# Side-chain replacements in a minibinder against a PIN domain protein

The target was a PIN domain-containing protein from Thermoproteaceae.

Target sequence: MSKNVHLFADTSVLARIIYVVATTRVSNRPKPLVEIAMEQGLVIYIDKAVDRELPGALMNILRSVDRARHGWLHLDVESMFNIALTAYSDLAQSRHIRIVEDDGALARQRRALESRETRRVCWSEKVMNTLLSLGGYPRDDLEVLASLLYSYDLLATVPRRTATGITKGVLLFLTEDKKLAAFVEEELSCNDCVCGGLIKTMRYRELIQWIKSLATQSTNG

Starting binder sequence: DFSEDEVAMLAFDMLLLYANPAQTAELERLFRAHGGTDFGDDDALNDFLKSPAFRRFFRALKREAEGTPDEPFLDFLWALFFGGDDD

The two are predicted to dock like this:
Amino acid sequence: MSKNVHLFADTSVLARIIYVVATTRVSNRPKPLVEIAMEQGLVIYIDKAVDRELPGALMNILRSVDRARHGWLHLDVESMFNIALTAYSDLAQSRHIRIVEDDGALARQRRALESRETRRVCWSEKVMNTLLSLGGYPRDDLEVLASLLYSYDLLATVPRRTATGITKGVLLFLTEDKKLAAFVEEELSCNDCVCGGLIKTMRYRELIQWIKSLATQSTNG
Amino acid sequence: DFSEDEVAMLAFDMLLLYANPAQTAELERLFRAHGGTDFGDDDALNDFLKSPAFRRFFRALKREAEGTPDEPFLDFLWALFFGGDDD
Repeated sequence: MSKNVHLFADTSVLARIIYVVATTRVSNRPKPLVEIAMEQGLVIYIDKAVDRELPGALMNILRSVDRARHGWLHLDVESMFNIALTAYSDLAQSRHIRIVEDDGALARQRRALESRETRRVCWSEKVMNTLLSLGGYPRDDLEVLASLLYSYDLLATVPRRTATGITKGVLLFLTEDKKLAAFVEEELSCNDCVCGGLIKTMRYRELIQWIKSLATQSTNG
Repeated sequence: DFSEDEVAMLAFDMLLLYANPAQTAELERLFRAHGGTDFGDDDALNDFLKSPAFRRFFRALKREAEGTPDEPFLDFLWALFFGGDDD
């Protein structure tokens, strides 16, 4: 597992992760790389809004796949949906996927940071600027971005001692939304608000490649 | 709703999970030969997924998997890549 790297996903990537897990289960395929990585300690954090949106996003994927297939598989969309929701529930119950608001230690740190006037002002202004500049994004995306910034402050700005000194963490924001990803990388990598510079984005495809690179560095074959 | 191109790209993401390192390297080589530089460029990727080179690559995968437990999965991906109406 990568040192001091933290993952935070929006609905677009989480839905793909869960869909692929479900697909491999019904196809009797080996576990996907993300699930294997989770069993080896990878945690993906999400906002409560993502948990709320996930069923609709999974149904969108399933209906689109079903339309393209022209009915070649045995399982109907509803059966696949139930399998996907079960897969999500399993991963959440095993603490591989965690809602930021419900994680006890993170929630205590979040409450302590929210009481600090300087951080609250800076954090709130960045969220407000995000609202004004993103135009057309649904309210839940803005809520996810606020939770991303808060989670970055809690997870990635805590210094960590290494053999080479003290290092900051890296928060990987997992999103398929190219406009949002570009905004996050451009504004936060250059920002003066949230400790800057160490928020990166990945699409699902990039996440898979990143996990493969970890496996070639590891003995967990 | 996902477009046909988006479904094909989802199928490609699942193909990358299936592919071993040698197969992934060959996909990268074919993609570059088709003019691509990065799988993250959706337009370039979609053009590649429609190419004869990709179709030949995938057909070879299916041929190697005939009679194995992998065959139904690759048939599923084939349908996502090529089984739709191209009208």

All structures and binding outcomes here are predictions, with no measurements behind them.

## 1. S3→E and A79→S

The predicted effect on affinity of the binder replacements S3→E and A79→S was beneficial, and this mutant became the current lead. Loop position 3 made no lasting contact in either form. In helix 5, A79 had only grazed the target's A68, whereas serine rested against its R69. Binder M9 also gained a backbone hydrogen bond to target R205. A small polar side chain may suit an arginine neighbour, but neither replacement was tested alone.

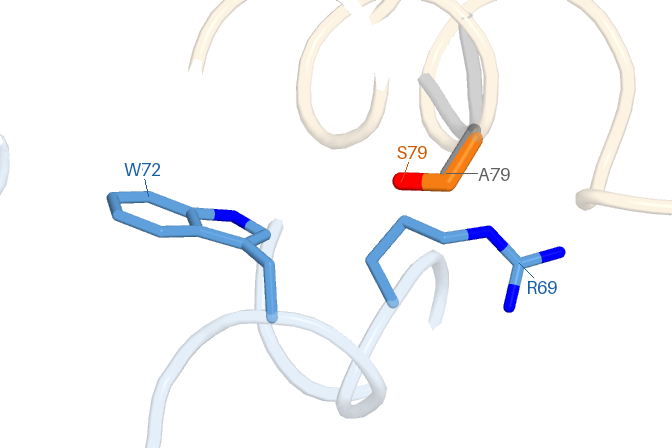
A79→S with target R69 and W72, showing the old side chain in gray, the new one in orange and target residues in blue. These views use one predicted model apiece and draw its polar contacts as dashes; the discussion ignores those that don't recur across predictions.

## 2. L10→A and F39→Y

The L10→A, F39→Y mutant was predicted to lose much of the current lead's affinity. L10 in helix 1 had leaned on the target's Y19, and loop residue F39 had made a backbone hydrogen bond to its R205. The mutant could not be placed reliably on the target. Alanine may be too short to cover the tyrosine ring, although the loop change could also have contributed.

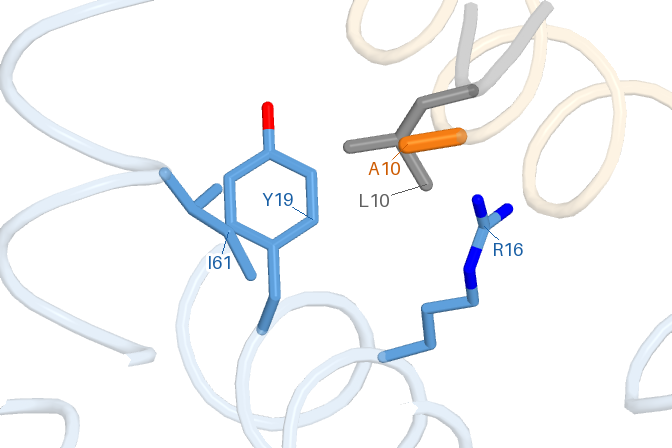
L10→A with target R16, Y19 and I61.

## 3. M9→Q, L16→F, L17→F and F76→M

The prediction for M9→Q, L16→F, L17→F and F76→M was strongly unfavorable for binding. In helix 1, M9 and L16 had engaged target R205, L16 had also bonded to target K212, and L17 had nestled against target L33 and I208. F76 in helix 5 had met target V65, W72 and L73. No dependable complex emerged. Two adjacent phenylalanines may have crowded a surface that fitted leucines.

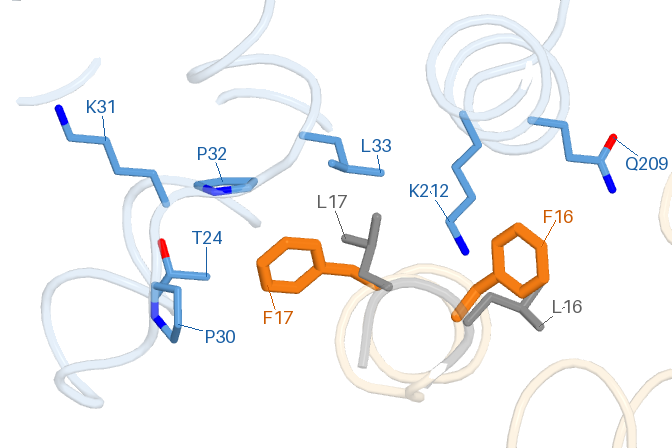
L17→F and L16→F with target residues including P32, L33, Q209 and K212.

## 4. G40→M and D85→P

The computed effect of G40→M with D85→P on affinity was beneficial, and both loop replacements joined the current lead. Methionine kept glycine's backbone hydrogen bond to target R203 and added packing against target R205 and E206. Position 85 stayed out of the interface, while binder L16 stopped packing against target R205. Charged side chains have hydrocarbon stems that methionine can cover, a plausible source of the gain, though the proline's share is unknown.

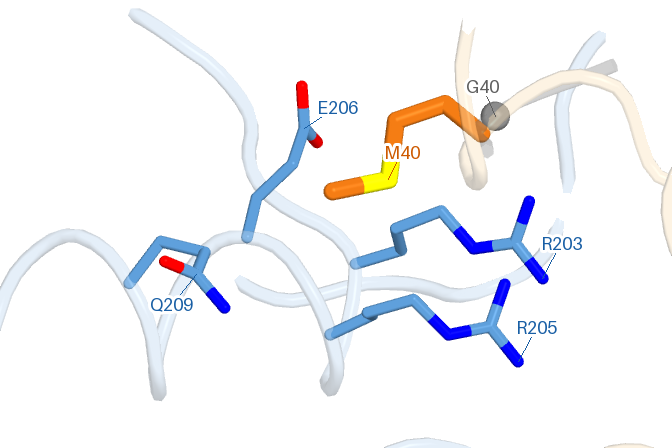
G40→M with target R203, R205, E206 and Q209.

## 5. V7→F and Y18→W

The V7→F, Y18→W mutant was expected to bind far more weakly than the current lead. Both larger helix 1 residues still reached the target: F7 touched its V65 as well as S64, and W18 stayed against its R29. Elsewhere, however, binder F2 lost its hydrogen bond to target S64, M14 its packing against target Y19, and D42 its salt bridge to target K178. The extra bulk may have disturbed how the whole binder sat.

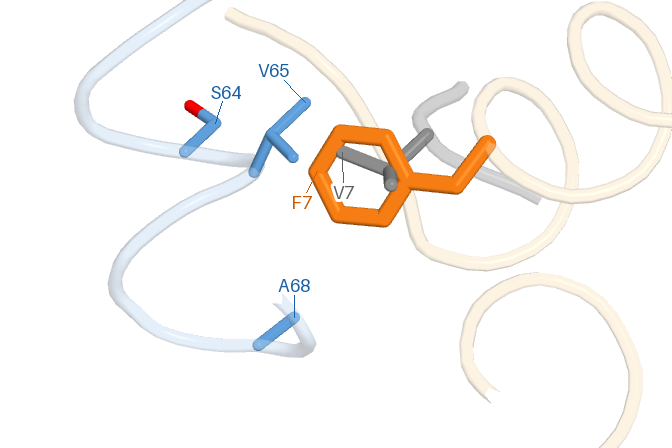
V7→F with target S64, V65 and A68.

## 6. D70→N and F76→H

For D70→N and F76→H, both in helix 5, the binding prediction was highly unfavorable. Asparagine reduced D70's salt bridge with target R29 to a hydrogen bond. F76 had lain against the target's V65, R69 and W72; histidine kept only the last and hydrogen-bonded to target Y19. These polar bonds apparently did not repay the loss of charge pairing and nonpolar contact.

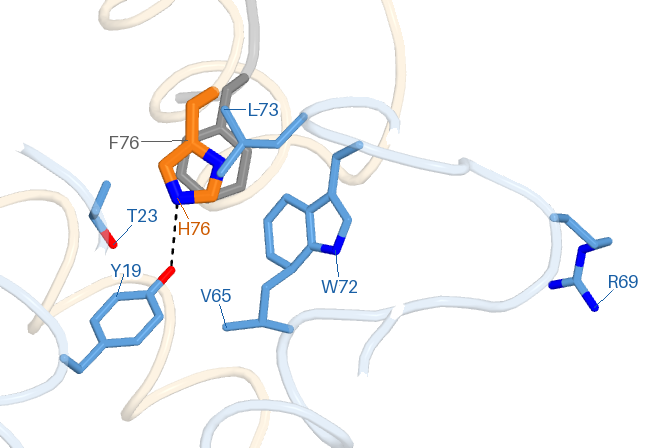
F76→H with target residues including Y19, V65, R69 and W72.

## 7. L16→M and Y18→F

The modelled effect on affinity of L16→M with Y18→F was severely detrimental. In helix 1, L16 had just brushed target K212, and methionine found no stable partner. Phenylalanine lay against target R29 as tyrosine had, and binder L17 gained contact with target P32. These small contact changes do not explain so large a loss.

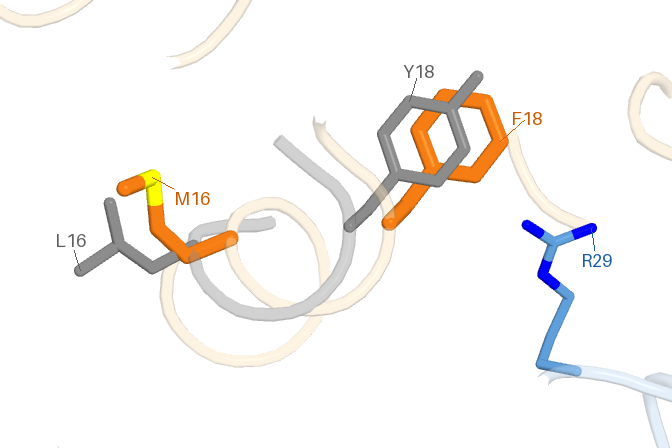
Y18→F and L16→M with target R29.

## 8. E28→R, F39→L, D47→S and P69→R

The mutant carrying E28→R, F39→L, D47→S and P69→R was predicted to gain affinity, and it became the current lead. R28 in helix 2 made a new, glancing contact with target Q209. L39 preserved the loop's backbone hydrogen bond to target R205, so that bond needed no aromatic ring. Binder positions 47, in helix 3, and 69, in a loop, remained without steady partners. Target R205 regained packing from binder L16 but lost its salt bridge with binder D42. The contacts offer no clear cause for the gain.

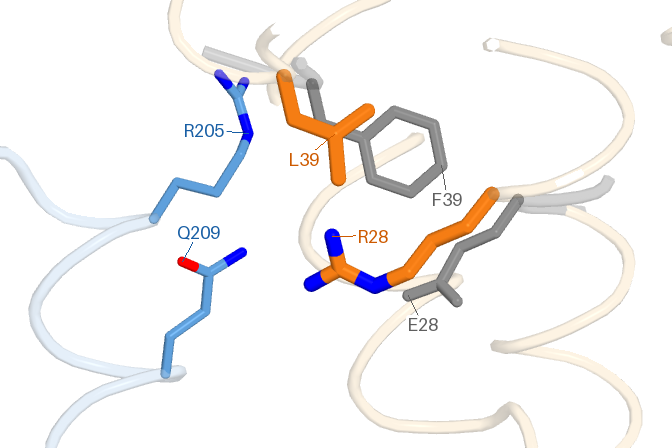
F39→L and E28→R with target R205 and Q209.

## 9. D1→L, D42→Y, D70→Q and P72→W

The binding prediction for D1→L, D42→Y, D70→Q and P72→W came out strongly unfavorable. D42 in helix 3 had formed salt bridges with target K178 and R203, and D70 in helix 5 with target R29. Binder P72 had rested on the target's W72, while D1 had skimmed its N60. The mutant had no trustworthy bound arrangement. Removing acids that faced basic residues is a plausible cause, as is the added bulk.

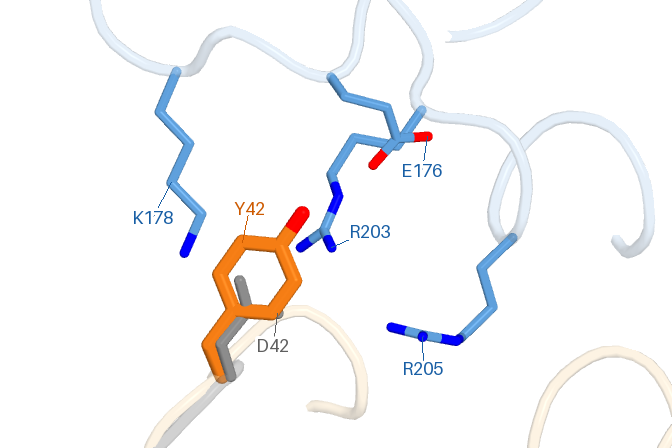
D42→Y laid onto the earlier design's pose, with target E176, K178, R203 and R205.

## 10. L16→H and L45→E

The expected effect of L16→H with L45→E on affinity was very detrimental. L16 had packed against target R205 and made a backbone hydrogen bond to target K212, while L45 in helix 3 had lightly touched the same arginine. The new complex was too uncertain to interpret. Polar replacements for two leucines may have weakened the interface or the binder's own helical packing.

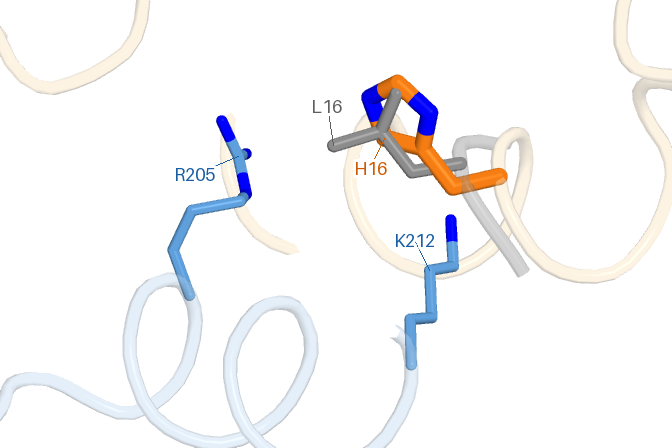
L16→H with target R205 and K212.

## 11. F2→L, R28→E, M40→N and F76→D

The F2→L, R28→E, M40→N, F76→D mutant was predicted to lose a great deal of affinity. Binder position 2 lost target R16, position 28 lost its faint contact with target Q209, and position 40 lost target R205. D76 exchanged packing against target V65 for a hydrogen bond to the backbone of target L73. Binder D13 and L16 also stopped packing against target R205. New contacts, including a salt bridge from binder D1 to target R67, seemingly could not offset such widespread loss of packing.

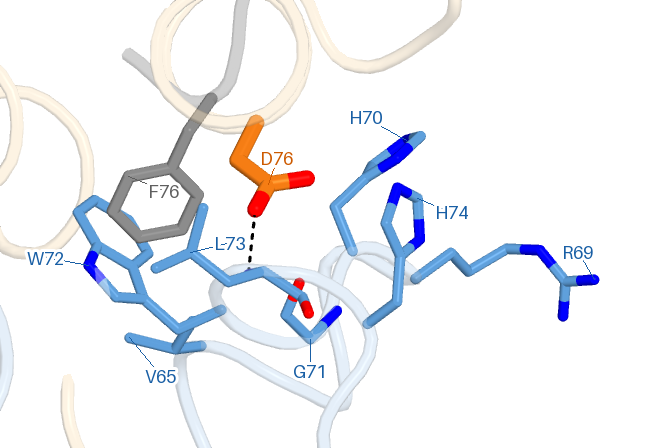
F76→D with target residues including V65, R69, W72 and L73.

## 12. V7→L, L17→W, Y18→Q and M40→E

The prediction rated V7→L, L17→W, Y18→Q and M40→E together as highly unfavorable for binding. L7 kept target S64 but lost target V65. W17 left the target's L33 for its P32 and V34 while retaining I208, and Q18 hydrogen-bonded to target R29 instead of packing against it. E40 lost the backbone bond to target R203 and put a negative charge beside target E206. Repulsion there probably compounded the altered fit of helix 1.

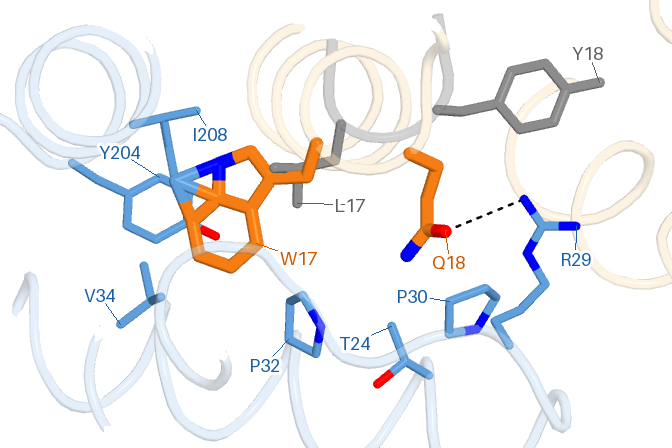
L17→W and Y18→Q with target residues including R29, P32, V34 and I208.

## 13. L10→M and S79→N

The computed effect on affinity of L10→M with S79→N was sharply detrimental. L10 had sat against target Y19, whereas S79 now only grazed target A68 and R69. No reliable placement was found for the mutant. Methionine is hydrophobic but unbranched and more flexible than leucine, so shape may matter at position 10, although asparagine could share the blame.

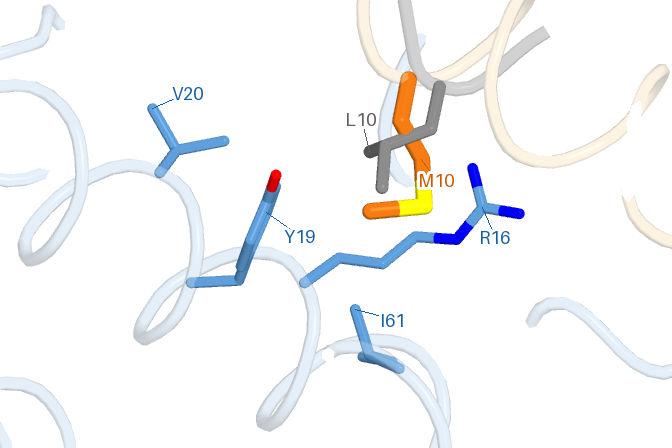
L10→M with target R16, Y19, V20 and I61.

## 14. F2→N and D70→W

The F2→N, D70→W mutant was predicted to keep about the affinity of the current lead, and it was not adopted. Asparagine gave up all of F2's contacts with the target's R16, I61 and S64, but neighbouring E3 engaged target S64 and formed a salt bridge with target R67. Tryptophan traded D70's salt bridge to target R29 for packing against that arginine and target P30. The new interactions may have roughly balanced the lost ones.

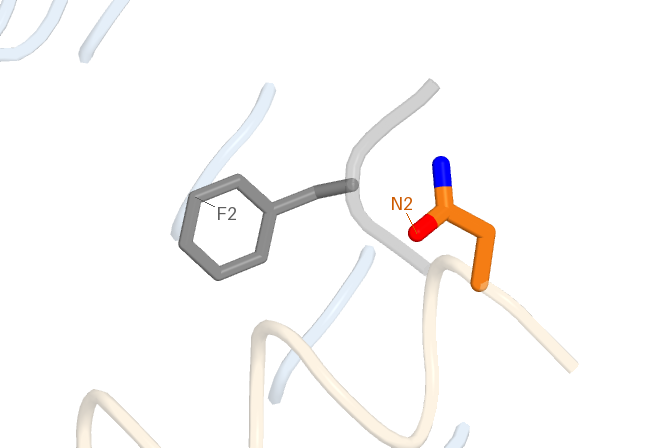
F2→N with the old binder laid onto the new pose and no target residue near enough to draw.

## 15. Y18→F and L39→G

For Y18→F with L39→G, the predicted effect on binding was strongly unfavorable. F18 still met target R29, but G39 lost the backbone hydrogen bond to target R205. Binder M14 also parted from target Y19, and L17 from target L33 and I208. Glycine's flexibility may have loosened the loop, since even a backbone bond depends on local shape. Y18→F had now appeared in two weakened mutants, though never alone.

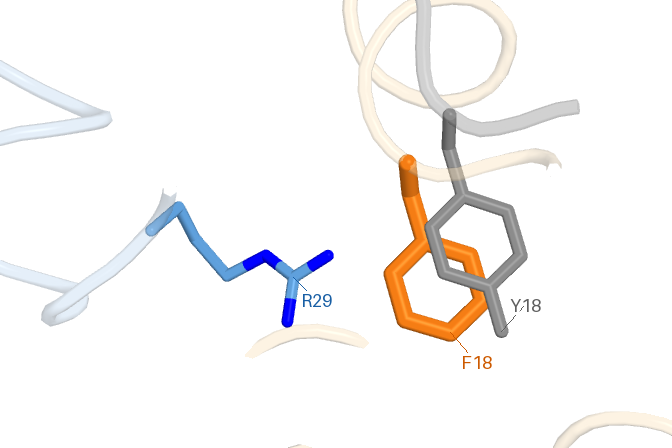
Y18→F with target R29.

## 16. F12→L and R28→P

The modelled effect of F12→L with R28→P on affinity was heavily detrimental. Their own lost contacts, with target R205 and Q209 respectively, had been marginal. However, binder D13 and L16 lost packing against target R205, and L16 lost its bond to target K212, while L17 and Y18 picked up other neighbours. Proline lacks the backbone hydrogen that a helix uses for bonding, so it may have distorted helix 2 and shifted helix 1.

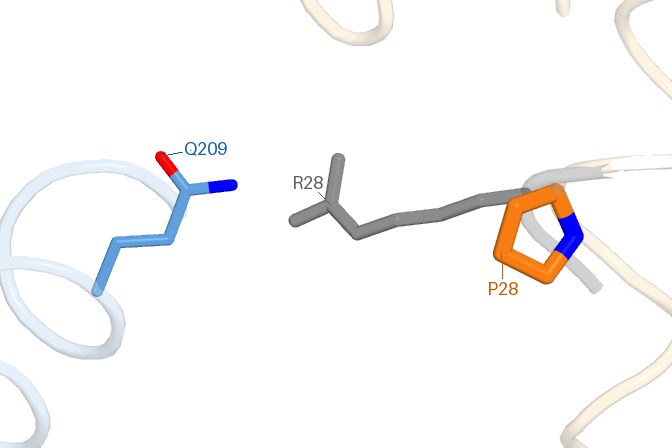
R28→P with target Q209.

## 17. L39→K and P72→K

The L39→K, P72→K mutant was expected to lose much of its affinity for the target. Neither lysine held a steady contact, ending position 39's backbone bond to target R205 and position 72's packing against target W72. Binder M40 also let go of target R203 and E206, and M14 of target V20. The nearby target arginines may have repelled K39 and displaced its loop.

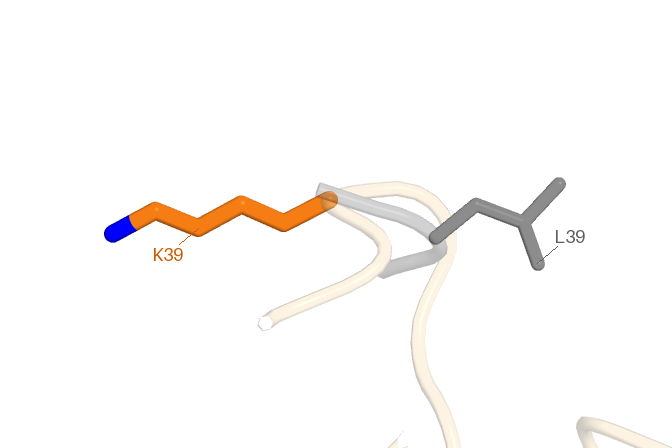
L39→K with the old binder laid onto the new pose and no target residue within drawing range.

## 18. L10→H and M40→R

The prediction for L10→H with M40→R was very unfavorable for binding. L10 had covered target Y19, and M40 had engaged target R203, R205 and E206. The mutant yielded no credible complex. Histidine may be too polar or wrongly shaped for the leucine's site, and R40 may have been repelled by the two target arginines despite the adjacent glutamate.

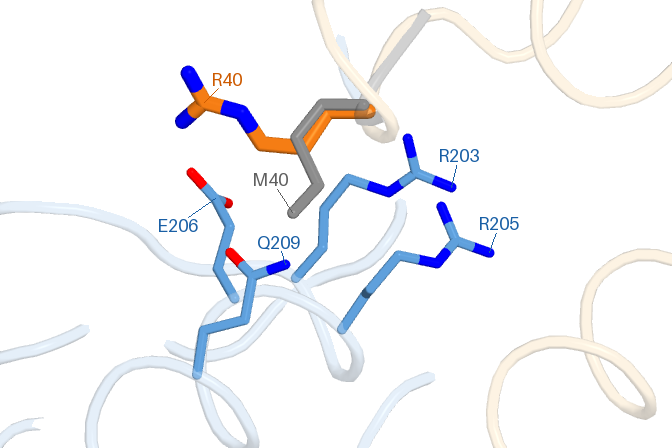
M40→R laid onto the earlier design's pose, with target R203, R205, E206 and Q209.

## The resulting design and the target's preferences

The best design was mutant 8, predicted to bind far better than the start. It carried S3→E, E28→R, F39→L, G40→M, D47→S, P69→R, A79→S and D85→P, and its interface was modelled with confidence.

Final sequence: DFEEDEVAMLAFDMLLLYANPAQTAELRRLFRAHGGTDLMDDDALNSFLKSPAFRRFFRALKREAEGTRDEPFLDFLWSLFFGGPDD

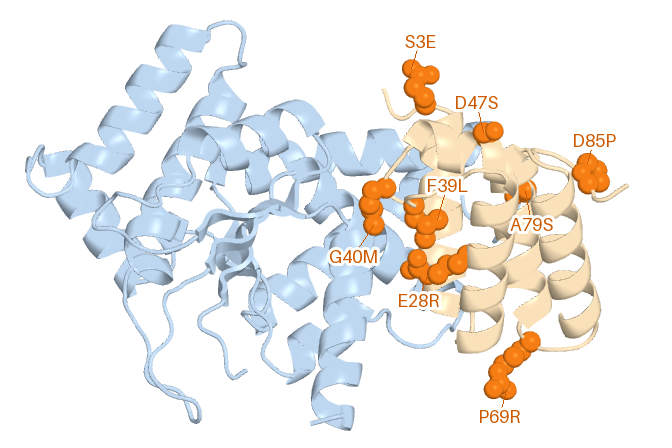
The whole final complex, with the target in pale blue, the binder in pale orange and side chains that differ from the start as orange spheres.

The predictions favored a closely fitted, largely hydrophobic face on helix 1: V7 against target S64 and V65, L10 and M14 around target Y19, L16 on target R205, L17 against target L33 and I208, and Y18 on target R29. In helix 5, they favored nonpolar packing, with P72, F73 and F76 meeting the target's W72, R29 and V65 respectively.

At the target's basic patch, the favored design combined acids with packing. Binder D13 paired with target R205, and D42 with target K178 and R203, while hydrophobic L39 and M40 supplied backbone hydrogen bonds and M40 covered target R205 and E206. Binder F2 and D70 also contacted the target, but could be exchanged together for asparagine and tryptophan with little predicted change.

Because every mutant combined replacements, the warnings for single positions are inferences. The predictions argued against enlarging or reshaping the helix 1 face, even conservatively, and against polar residues at 76, glycine or lysine at 39, either charge at 40, loss of the acid at 42, and proline within helix 2.